# Fitting a nanobody to an HPF/RaiA family protein

The surface this nanobody covers is a hydrophobic patch where helices meet strands, bordered by polar side chains and loops. It belongs to an HPF/RaiA family ribosome-associated protein from Alphaproteobacteria. All structures here are predicted, and the binding outcomes are computed from their interfaces rather than measured.

Target sequence: MDVQINSDNVTDFRSDNVQTAEDQIRSRLDRFSRRLTRVELHLRDHDGPQTRTADGLEAMLEARPAGGQPLAVSHKAREPLEALGGALAKLVARLDSAFGKADRVRVAN

Starting nanobody: EVQLVESGGGLVQAGESLRLSCAASGSISGVVTEGWYRQPPGKQREGVAAIYRNGEAEYAESVKGRFAISKANAKNTVYLQMNSLRPEDTAVYYCKVLTIIRTYWGQGTQVTVSS

The two are predicted to dock like this:
Amino acid sequence: MDVQINSDNVTDFRSDNVQTAEDQIRSRLDRFSRRLTRVELHLRDHDGPQTRTADGLEAMLEARPAGGQPLAVSHKAREPLEALGGALAKLVARLDSAFGKADRVRVAN
Amino acid sequence: EVQLVESGGGLVQAGESLRLSCAASGSISGVVTEGWYRQPPGKQREGVAAIYRNGEAEYAESVKGRFAISKANAKNTVYLQMNSLRPEDTAVYYCKVLTIIRTYWGQGTQVTVSS
Repeated sequence: MDVQINSDNVTDFRSDNVQTAEDQIRSRLDRFSRRLTRVELHLRDHDGPQTRTADGLEAMLEARPAGGQPLAVSHKAREPLEALGGALAKLVARLDSAFGKADRVRVAN
Repeated sequence: EVQLVESGGGLVQAGESLRLSCAASGSISGVVTEGWYRQPPGKQREGVAAIYRNGEAEYAESVKGRFAISKANAKNTVYLQMNSLRPEDTAVYYCKVLTIIRTYWGQGTQVTVSS
């Protein structure tokens, strides 16, 4: 499973923030890792210097299954780790649903 | 454990200029936004300027045309050029670095503008 963060390939262990984000993505998606080829994270700041919204940060995750269509989710929060964590929870739910359907079809013969 | 250290504050007369610097003690990866905030005496902290990953900058309306944010990536440093200073710009100025997993804040530098 290849991980990209803000369109950069994540291969540098000297990078604390990028490594921490990659580790969290790989940990939360570990049970899907054989069924995914790529996961991509983008974090955007919609507020800038203004702090008028409680959820001005947006994390977007796109997962590419080895044999299926890409899945994308997003989550807005006040802090980056909350935005990433919320997006990961949504992605896990989407992958469970998508792969659960595929597995039930196989069992049904 | 990366620390942000602001410098360049001080006492100046109205109409003068100051340049604030914010230096990181090490390399910070996954940067999304870098910015400056200020806390005037007896008031809540407010945003002043931000610079985004793509190089675009945004400013509070009260400082547009007077302040300029820039960065020197090779030096891990963000700058705030403050021109035509006014007494209402008196505040503690903080730098902020937003990354993909956390936010870093400096300890602040005092700017005092006398009339």

Numbering runs sequentially along each chain, without an antibody scheme. Each design is compared with the parent sequence, meaning the best one up to that point.

## The strand edge and the helix face

I28L/T33R/R53L is computed to be unfavorable. In CDR1, Leu28 loses a faint contact with target Asn17, while Arg33 replaces threonine's hydrogen bond to target Asp45 with a salt bridge and a bond to its backbone. In CDR2, Leu53 gives up arginine's salt bridge to target Asp8 and rests against Val10. The binder shifts and CDR3 loses some helix packing, which may outweigh the gains.

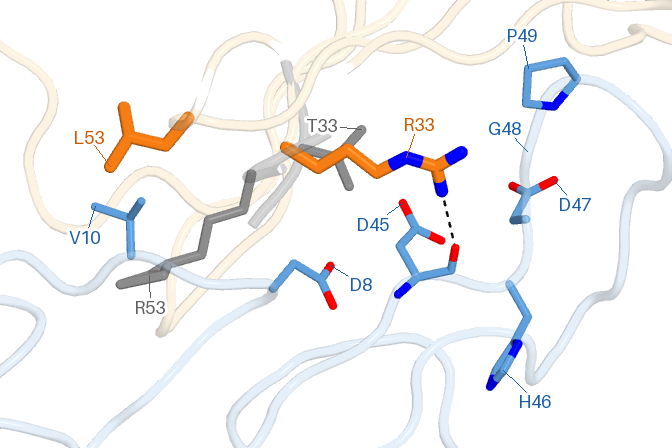
T33R and R53L near target Asp8, Val10 and Asp45, with old side chains gray, new ones orange and target residues blue. Each close-up shows one of several predicted models, with close polar atoms joined by dashes; the description keeps to bonds found in a majority of the models.

I101H is predicted to bind much more weakly. The parent's Ile101, in CDR3, lies against target Asn17, Thr20, Ala21 and Leu81, whereas the variant cannot be placed reliably. A polar, flat imidazole probably suits this largely nonpolar spot poorly.

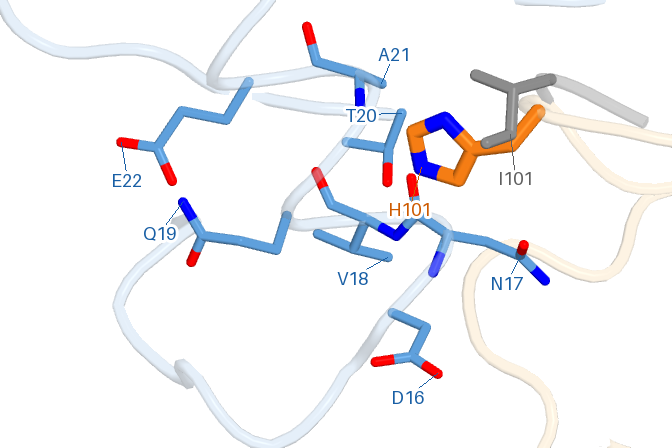
I101H laid onto the parent's pose, near target Asn17, Thr20 and Ala21.

Y59V/I101V/T103I is predicted to bind more tightly and becomes the parent sequence. Binder Val101 reaches the same target residues with a smaller side chain. Nearby, Ile103 settles against target Pro80, which threonine only grazes, and binder Arg102 adds packing against target Asn17. CDR2 position 59 remains peripheral. Covering proline's nonpolar ring is a plausible source of the gain, though no change is tested alone.

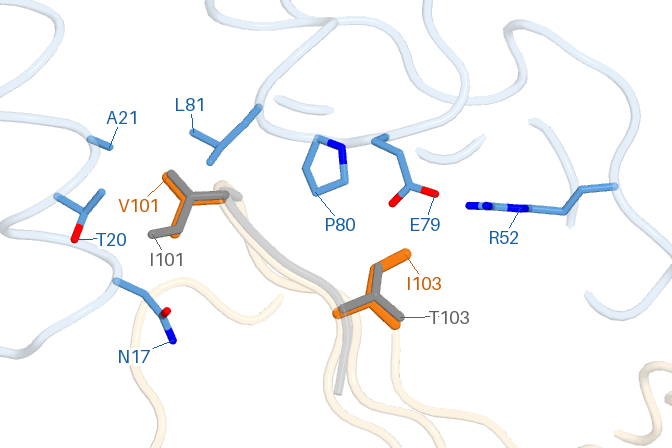
I101V and T103I with target Thr20, Ala21, Pro80 and Leu81.

## The polar rim

For T33Y/R53K/K96R, the computed effect is strongly unfavorable. In the parent, binder Thr33 hydrogen-bonds to target Asp45, binder Arg53 engages the target's Asn6 backbone and Asp8, and CDR3's Lys96 has no consistent partner. The variant has no dependable binding mode. Tyrosine may be too bulky, and lysine lacks arginine's spread of hydrogen-bond donors, but these effects cannot be separated.

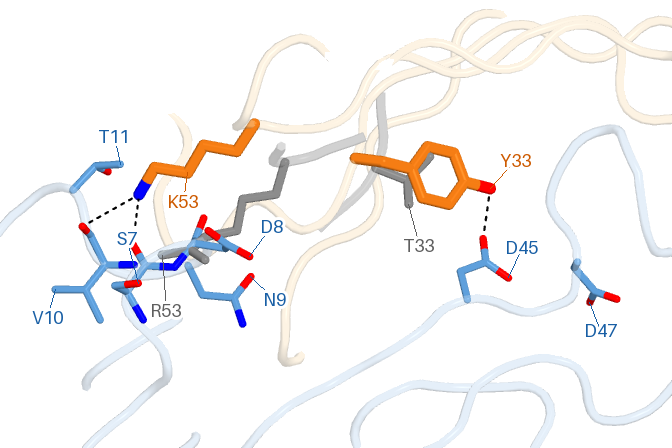
R53K and T33Y near target Asp8 and Asp45.

Much weaker binding is also predicted for S29Y/T33F/Y52D. The parent's Ser29, in CDR1, hydrogen-bonds to target Ser15 and the Val18 backbone at the start of a helix, where a ring may not fit. Binder Phe33 lacks the hydroxyl for target Asp45, and CDR2's Asp52 could bring a like charge near that carboxylate. With the variant's placement uncertain, these remain inferences.

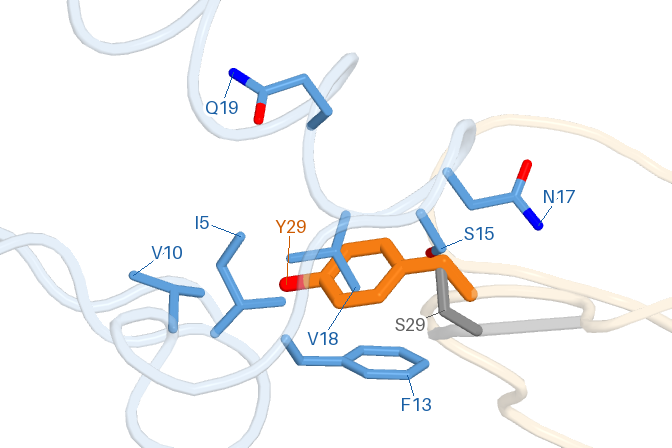
S29Y superimposed on the parent's pose, beside target Ser15, Asn17 and Val18.

S29Y/I100L/Y104W is computed to be highly unfavorable. Besides replacing Ser29, it alters CDR3's Ile100, which nestles among target Ile5, Val18 and Ala21, and CDR3's Tyr104, which hydrogen-bonds to target Asn17. No convincing complex emerges. Tyr29 is a suspect shared with the previous design, but it always comes with other changes.

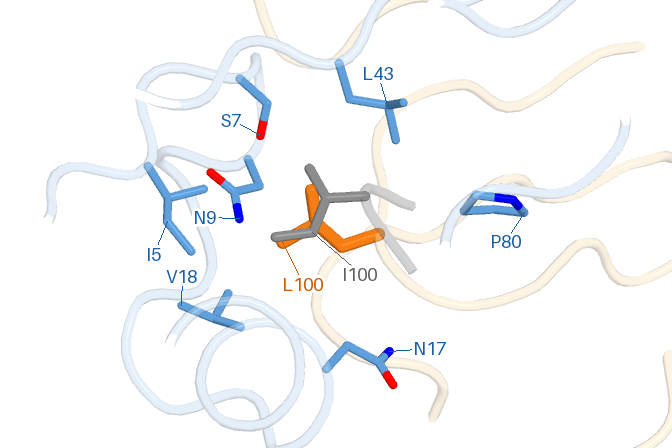
I100L among target Ile5, Val18 and Leu43.

With S29D/V101I/R102S, the nanobody is predicted to bind far more weakly. Binder Asp29 makes a richer set of hydrogen bonds around target Ser15, Asn17 and Val18, and binder Ile101 keeps valine's partners. CDR3's Ser102, however, loses arginine's hydrogen bond and packing with target Asn17. That is the most visible loss, although this design alone cannot assign the cost.

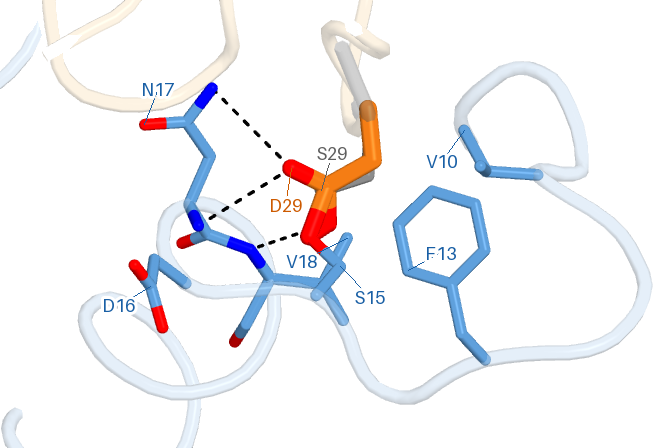
S29D beside target Ser15, Asp16, Asn17 and Val18.

G30S is computed to be unfavorable. Glycine at this CDR1 position skims target Val18, and serine adds only glancing contacts. Meanwhile, binder Ile100 trades target Val18 and Ala21 for Leu41 and Leu43, and binder Arg102 loses its packing against target Asn17. Glycine may permit a loop shape that seats CDR3 better.

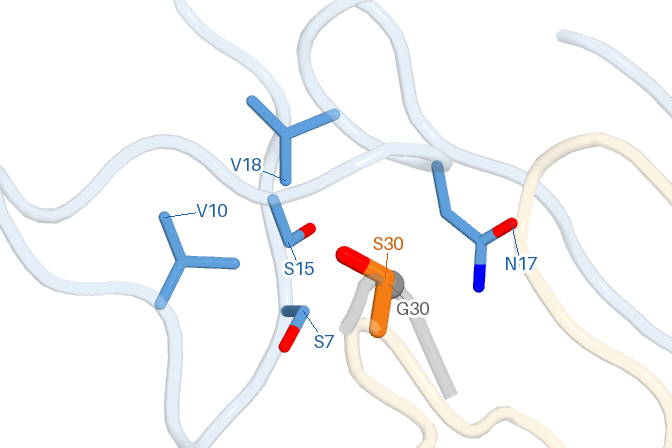
G30S near target Ser7, Ser15, Asn17 and Val18.

## The hydrophobic patch

L98I is predicted to weaken binding greatly. CDR3's Leu98 fits between target Asp45, Leu57 and Pro80, and its isomer yields no reliable complex. Since size and hydrophobicity hardly change, shape is the likely issue: isoleucine branches closer to the backbone.

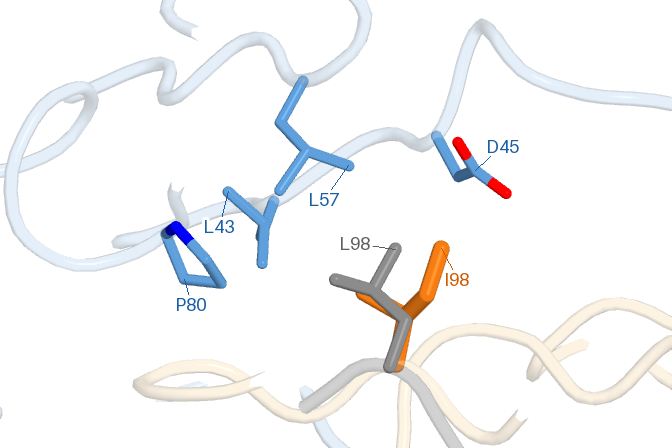
L98I with target Leu43, Asp45, Leu57 and Pro80.

L98F, too, is computed to be strongly unfavorable. Leucine's contacts again give way to an uncertain placement. The rigid ring may be too large for this space, which supports the idea that hydrophobicity alone is insufficient.

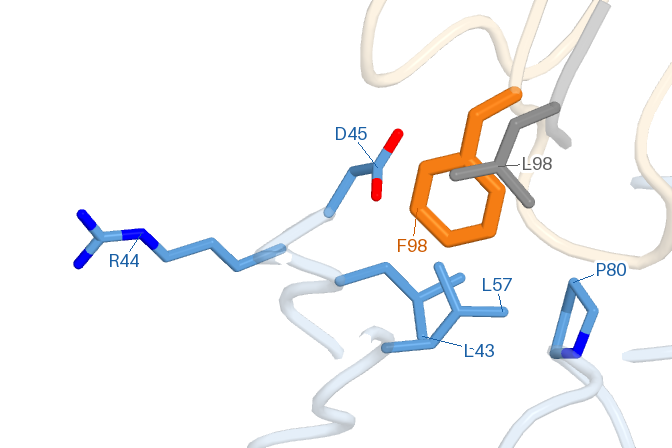
L98F amid target Leu43, Asp45, Leu57 and Pro80.

## The start of the helix and the flanking loops

Weaker binding is predicted for S27W/A50S/Y104T. CDR1's Trp27 merely brushes target Phe13 and Ser15, little advance on a serine with no steady contact. CDR2's Ser50 loosens alanine's contact with target Pro49, and the short binder Thr104 loses tyrosine's hydrogen bond to target Asn17. The added aromatic surface apparently does not repay those losses.

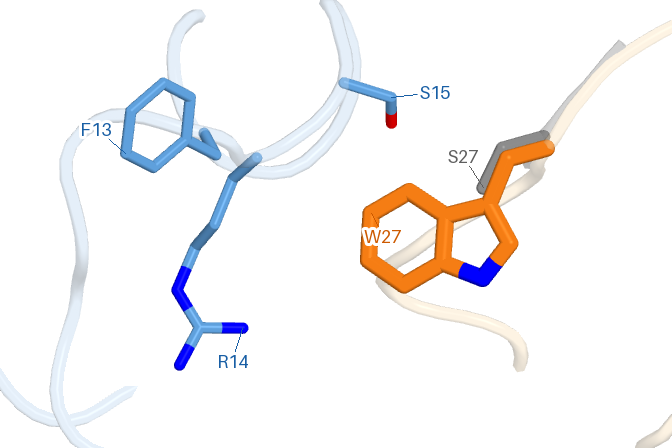
S27W near target Phe13, Arg14 and Ser15.

S29D alone is computed to be favorable and joins the parent sequence. Binder Asp29 keeps serine's partners and adds hydrogen bonds to target Asn17 and the Ser15 backbone. A carboxylate suits the exposed backbone NH groups at a helix's start, so it probably acts as a cap. Binder Thr99 and Arg102 also gain hydrogen bonds, to target Asn17 and Thr20 respectively. The earlier penalty for S29D/V101I/R102S thus seems to arise from one or both CDR3 changes.

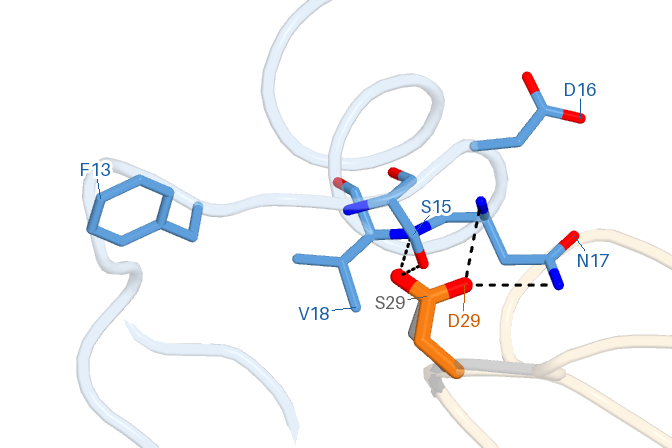
S29D with target Phe13, Ser15, Asn17 and Val18.

D29A is predicted to bind more weakly. Binder Ala29 retains only its main-chain hydrogen bond to target Asn17, and the bonds just gained by binder Thr99 and Arg102 disappear, as does Arg53's bond to the target backbone. A methyl group cannot accept hydrogen bonds, so this fits the capping interpretation.

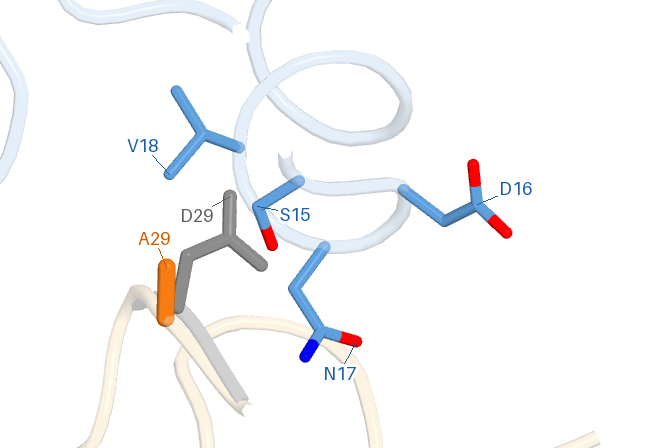
D29A beside target Ser15, Asn17 and Val18.

## The CDR2 and CDR3 contacts

A50D/Y52W/L98V is computed to be very unfavorable. The parent's Ala50 and Tyr52 lightly touch the target loop around Pro49, while its Leu98 contacts target Leu43, Asp45, Leu57 and Pro80. The variant has no trustworthy placement. A short, beta-branched valine would fit the sensitivity already seen at position 98, but the new charge and bulk in CDR2 may contribute.

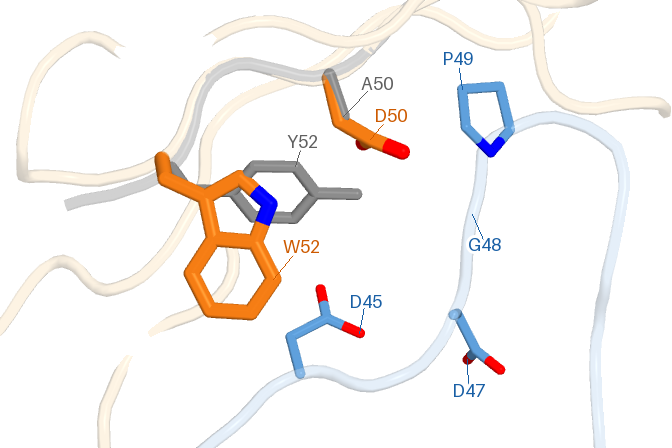
Y52W and A50D overlaid on the parent's pose, near target Asp45, Asp47 and Pro49.

Far weaker binding is predicted for A50V/K96D/R102A. Binder Lys96 sits near target Arg52, so reversing its charge looks attractive on paper. Yet binder Ala102 cannot reproduce arginine's salt bridge to target Asp16 or its hydrogen bonds to Asn17 and Thr20, and binder Val50 adds bulk near target Pro49. The complex is too uncertain to interpret, though losing Arg102 is a reasonable suspect.

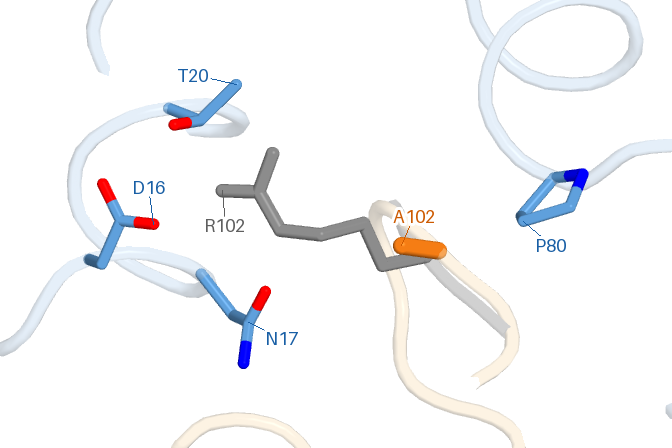
R102A placed on the parent's pose, with target Asp16, Asn17 and Thr20.

The computed effect of E34D/R53S/V101I is unfavorable. CDR1 position 34 has no steady target contact with either acid. Binder Ser53 loses arginine's packing and hydrogen bond at target Asn6. Binder Ile101 touches the same residues as valine, but neighboring Arg102 loses its bond to target Thr20. Either loss could matter.

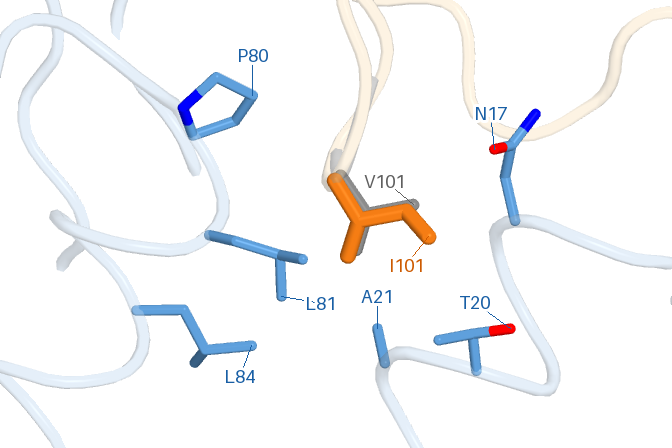
V101I among target Asn17, Thr20, Ala21 and Leu81.

## The interface as a whole

The best design carries S29D/Y59V/I101V/T103I. It is predicted to bind much more tightly than the starting nanobody, with moderate confidence in the modelled interface.

Final sequence: EVQLVESGGGLVQAGESLRLSCAASGSIDGVVTEGWYRQPPGKQREGVAAIYRNGEAEVAESVKGRFAISKANAKNTVYLQMNSLRPEDTAVYYCKVLTIVRIYWGQGTQVTVSS

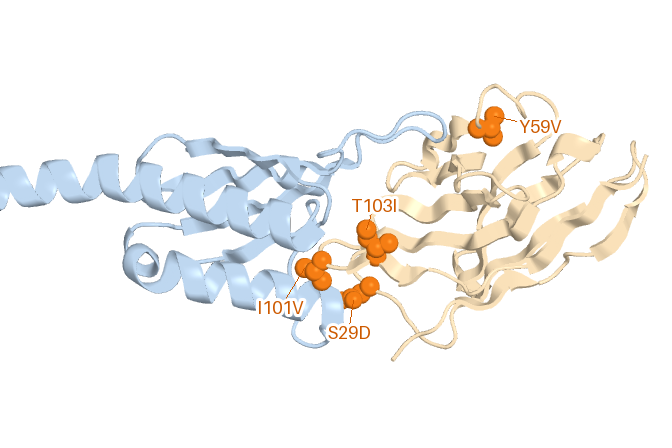
The final complex, with the target pale blue, the binder pale orange and side chains that differ from the start as orange spheres.

The predictions favor a binder that covers this target's nonpolar patch with aliphatic CDR3 side chains: leucine at 98, isoleucine at 100, valine at 101 and isoleucine at 103. Single changes support Leu98 directly, while the case for those exact residues at the other positions rests on contacts and combined changes.

At the rim, they favor aspartate at binder position 29 to cap the target helix, with glycine next to it. They also support keeping binder Arg102 and Tyr104 around target Asn17, binder Thr33 against target Asp45, and binder Arg53 near target Asn6. They disfavor isoleucine or phenylalanine at binder position 98, histidine at 101 and alanine at 29. Less directly, they argue against aromatic rings at 29 or 33 and short side chains at 102.